# Reading a nanobody interface, mutation by mutation

The starting design is a 125-residue nanobody set against a largely helical patch of the Thc operon regulatory protein from Cupriavidus oxalaticus.

Target sequence: MSARTLQLGFRKSKNTTPMEYLRLLRLHGARADLQQARQGKGTVSAIALRHGFTHLSLFSREYRREFGELPSQTLRAASQDPQRG

Starting nanobody: QVQLVESGGGSVQAGGSLRLSCAASGKTSRVRVYGWFRQAPGKEREGVAALHRILGNTYYADSVKGRFTVSLDNAKNTVYLQMNSLKPEDTALYYCAASTVAAGLRLRVSSFDYWGQGTQVTVSA

Backbone model:
């Protein structure tokens, strides 16, 4: 079974591609970590790298597209209200 | 850009079940979250259930957990709300809504850009 055939089957069942699905899983994992983290030097880049994102500006753009805010904004809100995580 | 049409509303006795449908059309590839909201007479519109279009994560208001199930048929672009063990308190106009961001999973009205016209659900004692 070719990779293209697998992508078409995945698209029909999940209405997306395997690569996009994985990227979204990684973005949501990164957000969970940001919501539990304390603000510090390099925290956003460390969390992005942990979830497989090697280009911070691209990570930030895709993160904002999915969540409507920058990763730094999520981290700042979480650090100012640790009860929310 | 996204049109939402609800159906399946009606009258039922307490303890009964109904299944609401929401047909989505237009630029549905931009949708991240589908949500169901309801508004009873004299009350504010409240969130009921939400589903991430791609990841499938769901979220439910506490008042409906265990009784209502949201689901999506991707092939038909149709969102469903299965409502079991209905109570008179569930009587309301039910709205389908769509958000372009994952923040819609928190069921805040302000996170949803597209709305249907609603379908009435009436649960008698």
């Amino acid at each position: 079974m070719s990779a293209r055939t697998l992508q078409l089957g995945f698209r029909k069942s999940k209405n997306t591609t395997p690569m996009e699905y994985l990227r979204l899983l990684r973005l949501h994992g990164a957000r969970a970590d940001l919501q539990q983290a304390r603000q510090g030097k390099g925290t956003v880049s460390a969390i992005a790298l942990r979830h497989g994102f090697t280009h911070l500006s691209l990570f930030s753009r895709e993160y904002r597209r999915e969540f409507g805010e920058l990763p730094s904004q999520t981290l700042r809100a979480a650090s100012q209200d640790p009860q929310r995580g | 850009q996204v049109q939402l049409v609800e159906s399946g509303g009606g009258s039922v006795q307490a303890g009964g079940s109904l299944r609401l449908s929401c047909a989505a059309s237009g630029k549905t590839s931009r949708v991240r979250v589908y949500g169901w909201f309801r508004q009873a007479p004299g009350k504010e519109r409240e969130g009921v259930a939400a589903l991430h279009r791609i990841l499938g994560n769901t979220y439910y208001a506490d008042s409906v957990k265990g009784r209502f199930t949201v689901s999506l048929d991707n092939a038909k672009n149709t969102v469903y709300l299965q409502m079991n063990s209905l109570k008179p308190e569930d009587t309301a106009l039910y709205y389908c809504a769509a958000s372009t961001v994952a923040a819609g999973l928190r069921l805040r009205v302000s996170s949803f850009d597209y709305w249907g016209q609603g379908t009435q659900v009436t649960v008698s004692a």

Residues are numbered sequentially along each chain, not by an antibody scheme. All structures and binding outcomes here are computed predictions, not measurements.

In the nanobody's CDR2, L55 lies against target Y21, L24, L25 and H28, and I54 against T16 and L24. Target E66 forms a salt bridge with R32 of CDR1 and hydrogen bonds with H52 of CDR2 and the backbone of A102 in CDR3. Framework N74 touches target N15. Binder R32 also sits near the like charges of target R23 and R65, and binder R106 near target R31.

Each trial mutates the reference, meaning the best design so far.

## Trial 1: G104D

G104, in CDR3, has no steady hold on the target. True or false: G104D is predicted to bind less tightly than the starting design.

Result: False; it is predicted to bind more tightly and becomes the reference. D104 only grazes target R31, but a negative charge beside that arginine plausibly helps.

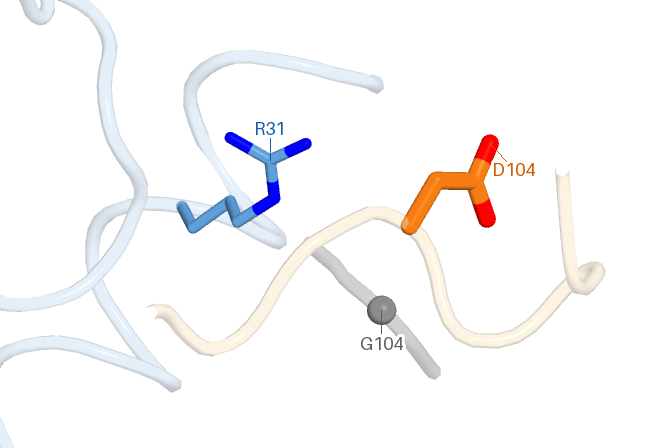
G104D near target R31, with the old binder laid onto the new pose; close-ups show the old side chain gray, the new one orange and target residues blue. Only one of the repeated predictions is pictured each time, with dashes for its possible hydrogen bonds; some don't hold up in repeat predictions, and the text doesn't count them.

## Trial 2: L55M/A102F

L55 rests against target Y21, L24, L25 and H28, and A102 against E66 and F67. Is the pair expected to give a stronger binder, a weaker binder or no change?

Result: A weaker binder is predicted, so the reference stays. M55 keeps leucine's partners. F102 keeps the backbone bond but now leans on target H28 and F67. Methionine's flexibility or phenylalanine's bulk could be responsible.

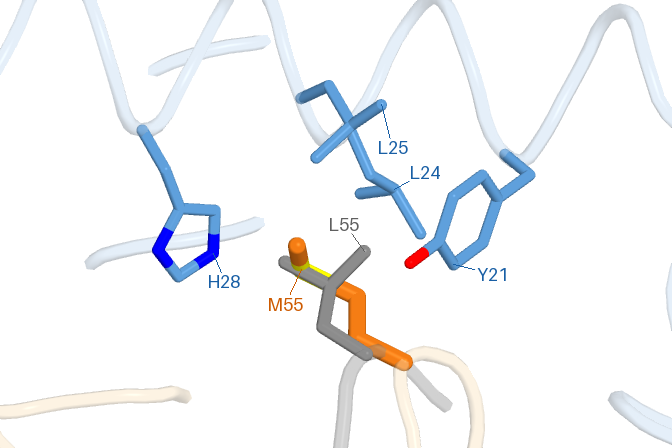
L55M with target Y21, L24, L25 and H28.

## Trial 3: L55W

Tryptophan replaces the leucine in the cluster around target L24 and L25. What does this do to predicted binding?

Result: It becomes far weaker, and the variant cannot be placed reliably. The large, rigid indole probably does not fit where leucine does.

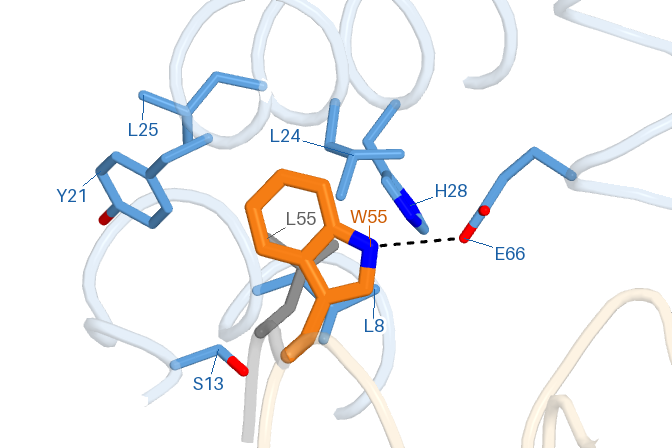
L55W with target residues including Y21, L24, L25 and H28.

## Trial 4: I54L

I54 touches target T16 and L24. True or false: I54L is predicted to bind less tightly than the reference.

Result: False; predicted binding is roughly equal, and the reference stays. L54 keeps target L24 and trades T16 for N15, while binder N74 regains its original contact with N15. Either isomer seems to serve here.

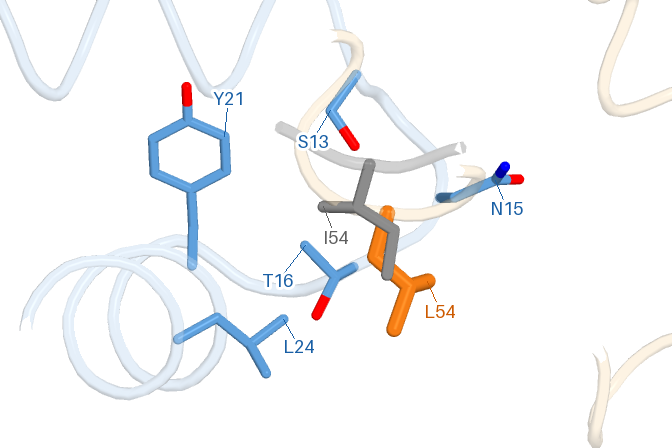
I54L with target residues including N15, T16 and L24.

## Trial 5: T100Y

T100, in CDR3, just brushes target R65. Where does T100Y belong: stronger, weaker or unchanged?

Result: Predicted binding is essentially unchanged, and threonine stays. Y100 also only skims R65, suggesting that this position is too peripheral for a ring to help.

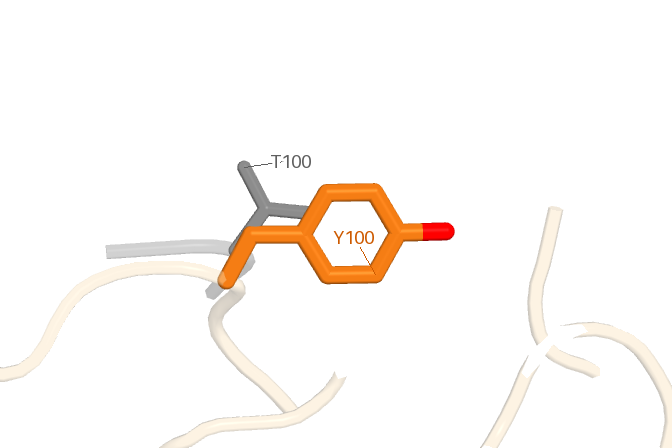
T100Y, with no target residue close enough to draw.

## Trial 6: R32S/L55T/A102Y/D104T

R32 and A102 both bond to target E66, L55 meets the cluster around L24, and D104 lies near R31. What consequence do these mutations have for predicted binding?

Result: It falls sharply, and no convincing complex emerges. Serine cannot form R32's salt bridge, and threonine offers less nonpolar surface than L55, but no single mutation can be blamed.

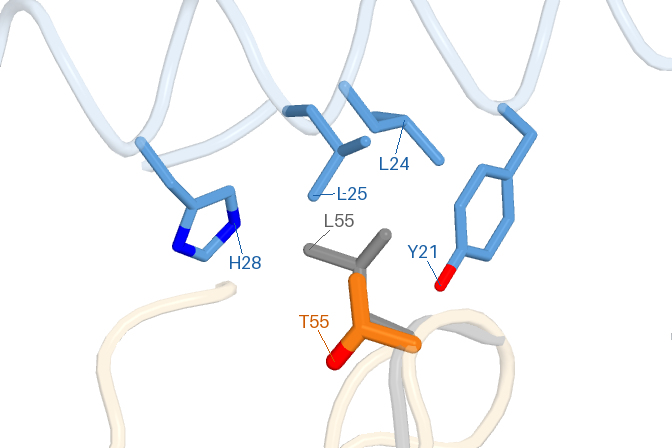
L55T with target Y21, L24, L25 and H28, the variant laid onto the earlier design's pose.

## Trial 7: H52R/V101W

H52 hydrogen-bonds to target E66, and V101 sits against F67 and G68. True or false: this variant is expected to bind less tightly.

Result: True, far less tightly in the prediction, and its placement is uncertain. Both side chains grow, so crowding around target E66 and F67 is a possible cause.

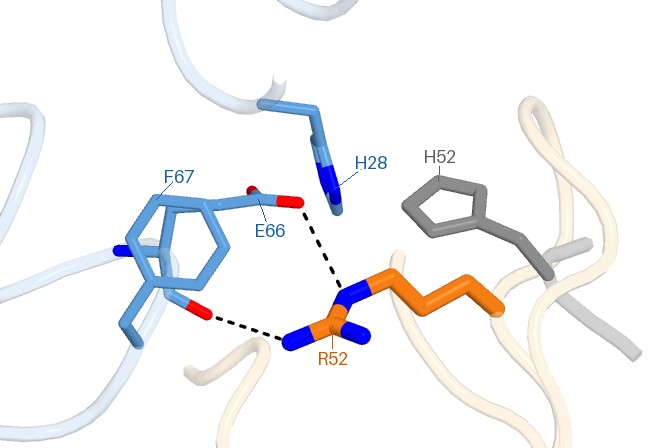
H52R with target H28, E66 and F67.

## Trial 8: R32N/R53G

R32 pairs with target E66, while R53 of CDR2 lightly touches N15. Stronger binder, weaker binder or no change?

Result: A much weaker binder is predicted, with no dependable pose. Losing the salt bridge is a likely cost, though glycine may also loosen CDR2.

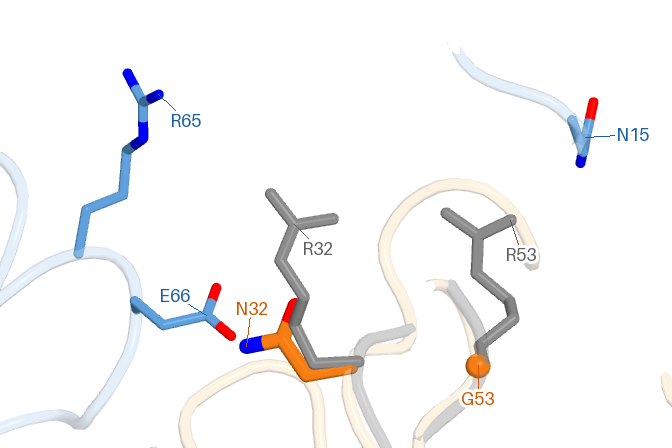
R32N/R53G with target N15, R65 and E66, the variant laid onto the earlier design's pose.

## Trial 9: H52K

Lysine replaces the histidine that hydrogen-bonds to target E66. How does predicted binding respond?

Result: It weakens, so H52 stays. K52 forms a salt bridge with E66 and bonds to its backbone, but the nanobody shifts, and R32 and A102 lose their bonds to E66. Binder R32 turns to target E20, while binder T28 and R53 bond to N15 and the K14 backbone. These gains apparently do not repay the disruption.

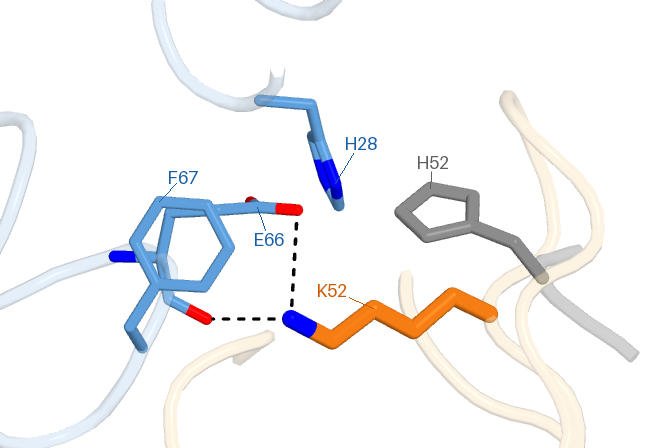
H52K with target H28, E66 and F67.

## Trial 10: R32N/R53Q/I54V/L55G

R32 holds target E66, R53 grazes N15, and I54 and L55 share L24. True or false: the variant is predicted to bind less tightly.

Result: True, predicted binding drops steeply, and no trustworthy arrangement is found. The salt bridge and much nonpolar surface go together, so their costs cannot be separated.

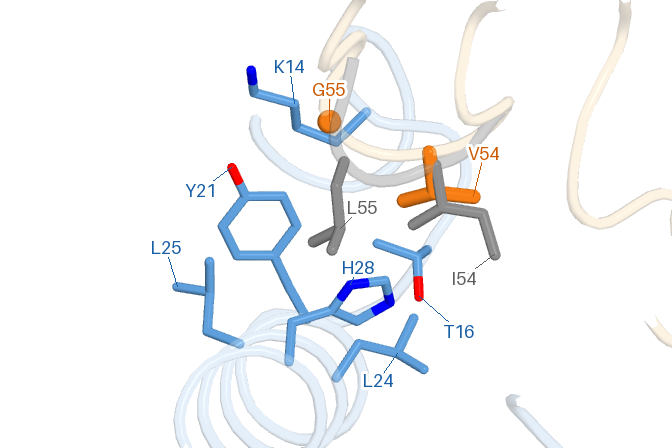
I54V/L55G with target residues including T16, Y21, L24 and L25, the variant laid onto the earlier design's pose.

## Trial 11: L55R

Arginine takes leucine's place against target Y21, L24, L25 and H28. Which bin does it fall into: stronger, weaker or unchanged?

Result: Far weaker by prediction, with the binding position unresolved. A long, charged side chain probably suits this mostly nonpolar patch poorly.

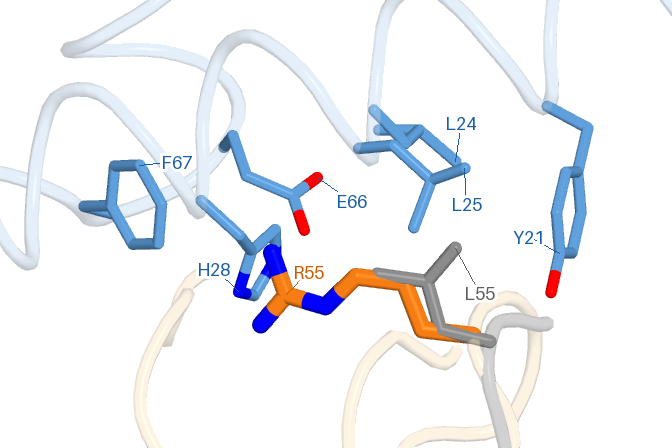
L55R with target residues including Y21, L24, L25 and H28, the variant laid onto the earlier design's pose.

## Trial 12: L55F

The same leucine, facing the cluster around target L24, becomes phenylalanine. What follows for predicted binding?

Result: It becomes much weaker. F55 reaches all of leucine's partners, yet binder H52 loses its bond to target E66, I54 leaves T16, and R32 moves away from R65. The ring seems to fit only by displacing its neighbours.

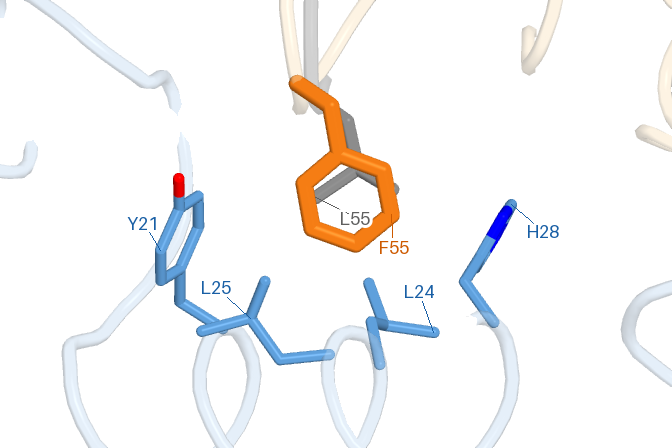
L55F with target Y21, L24, L25 and H28.

## Trial 13: L55F/V101I

L55 faces the target's L24 cluster, and V101 touches F67 and G68. True or false: this pair is expected to bind less tightly than the reference.

Result: True, and the predicted loss is large. Both new residues keep the old partners, but the pose shifts, and binder I54 and R32 again leave target T16 and R65. L55F is the likely cause, given its effect alone.

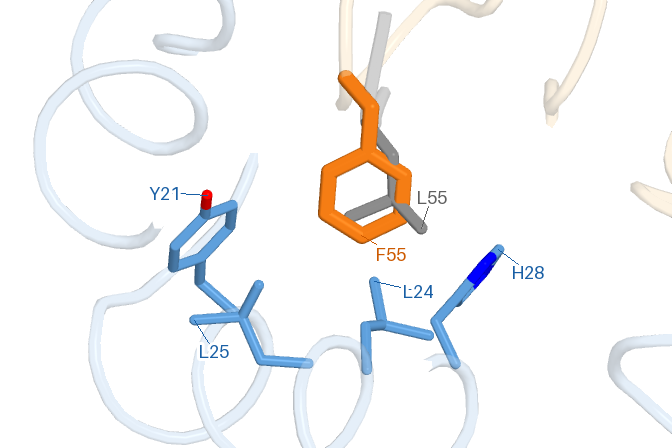
L55F with target Y21, L24, L25 and H28.

## Trial 14: V101I/R106P

In the reference, which still carries only G104D, V101 meets target F67 and G68, and R106 has no lasting contact. Stronger binder, weaker binder or no change?

Result: A stronger binder is predicted, and it becomes the reference. I101 adds contact with target E66, and binder R32 no longer sits near the like-charged R65. P106 makes no steady contact, but may stiffen CDR3 and removes a positive charge that began near target R31. Either mutation could account for the gain.

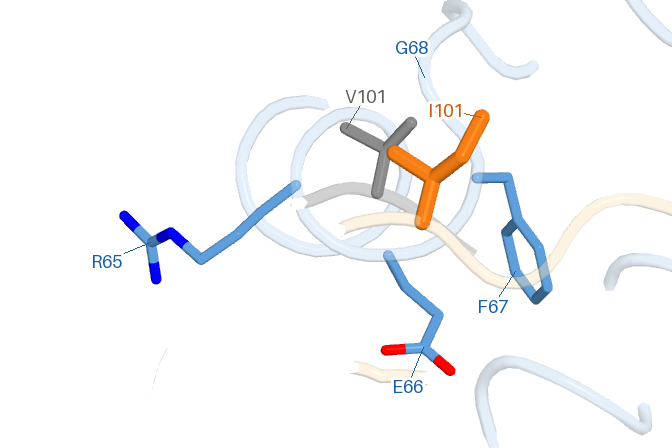
V101I with target R65, E66, F67 and G68.

## Trial 15: F112Y

F112, in CDR3, does not engage the target. What does adding a hydroxyl do to predicted binding?

Result: It stays about the same, and phenylalanine is kept. Y112 also stays clear of the target, so the hydroxyl presumably finds no partner there.

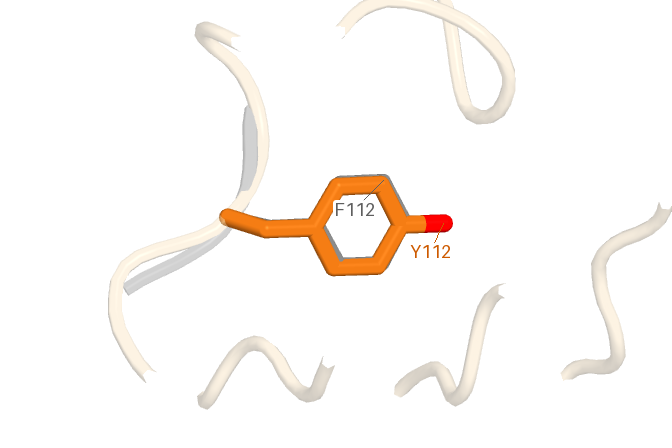
F112Y, with no target residue close enough to draw.

## Trial 16: I54L/A102S/A103P/L105K

I54 touches target T16 and L24, and A102 meets E66 and F67; A103 and L105 have no regular partners. True or false: the variant is predicted to bind less tightly.

Result: False; it is predicted to bind more tightly and becomes the reference. L54 keeps only L24, and S102 preserves alanine's contacts and backbone bond. P103 and K105 make no steady contact, and binder R32 loses some packing against E66. The contacts do not explain the gain. I54L made little difference earlier, so the CDR3 mutations may help by shaping the loop.

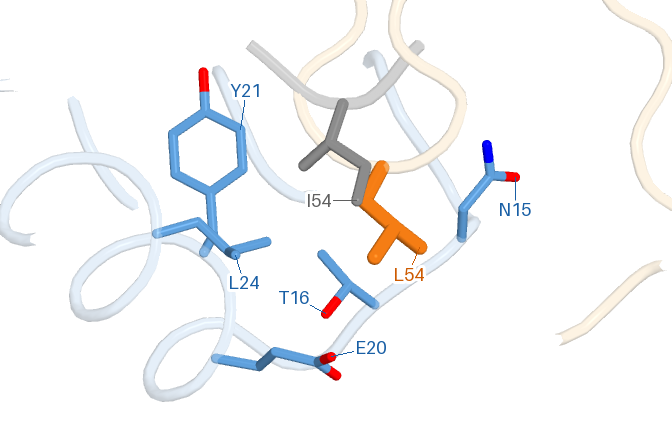
I54L with target residues including N15, T16 and L24.

## What the predictions favor

The best design carries I54L/V101I/A102S/A103P/G104D/L105K/R106P. It is predicted to bind far more strongly than the starting design, with a confidently modelled interface.

Final nanobody: QVQLVESGGGSVQAGGSLRLSCAASGKTSRVRVYGWFRQAPGKEREGVAALHRLLGNTYYADSVKGRFTVSLDNAKNTVYLQMNSLKPEDTALYYCAASTISPDKPLRVSSFDYWGQGTQVTVSA

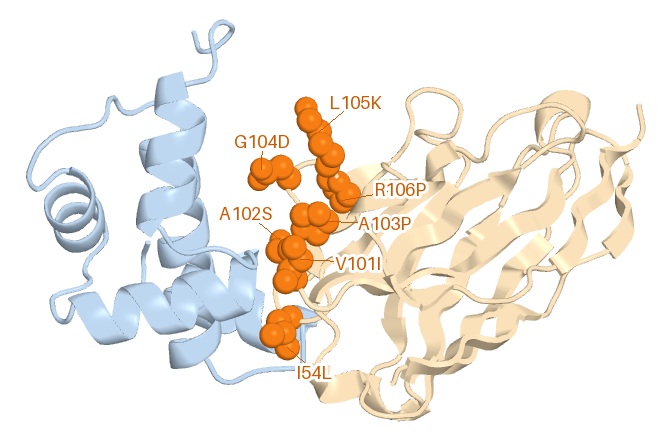
The final complex, with the target pale blue, the binder pale orange and side chains that differ from the start as orange spheres.

The predictions favor leucine at binder position 55, against target Y21, L24, L25 and H28, with leucine or isoleucine beside it at 54. Aromatic rings and arginine at 55 are costly even alone.

They also favor holding target E66 through the R32 salt bridge, the H52 hydrogen bond and the backbone of residue 102. Lysine at 52 disturbs this network, and every variant lacking R32 fares poorly, though always alongside other mutations. Target F67 is served by valine or isoleucine at 101 and a small residue at 102; aromatics there appear only in combinations predicted to bind more weakly.

At 104, the favored residue is aspartate, which in the final model forms a salt bridge with target R31 and a hydrogen bond with Q35. Prolines at 103 and 106 may support the loop, though neither is tested alone, while tyrosine at 100 or 112 adds little. Above all, the predictions argue against adding bulk or charge that unsettles the fit at binder L55 or around target E66.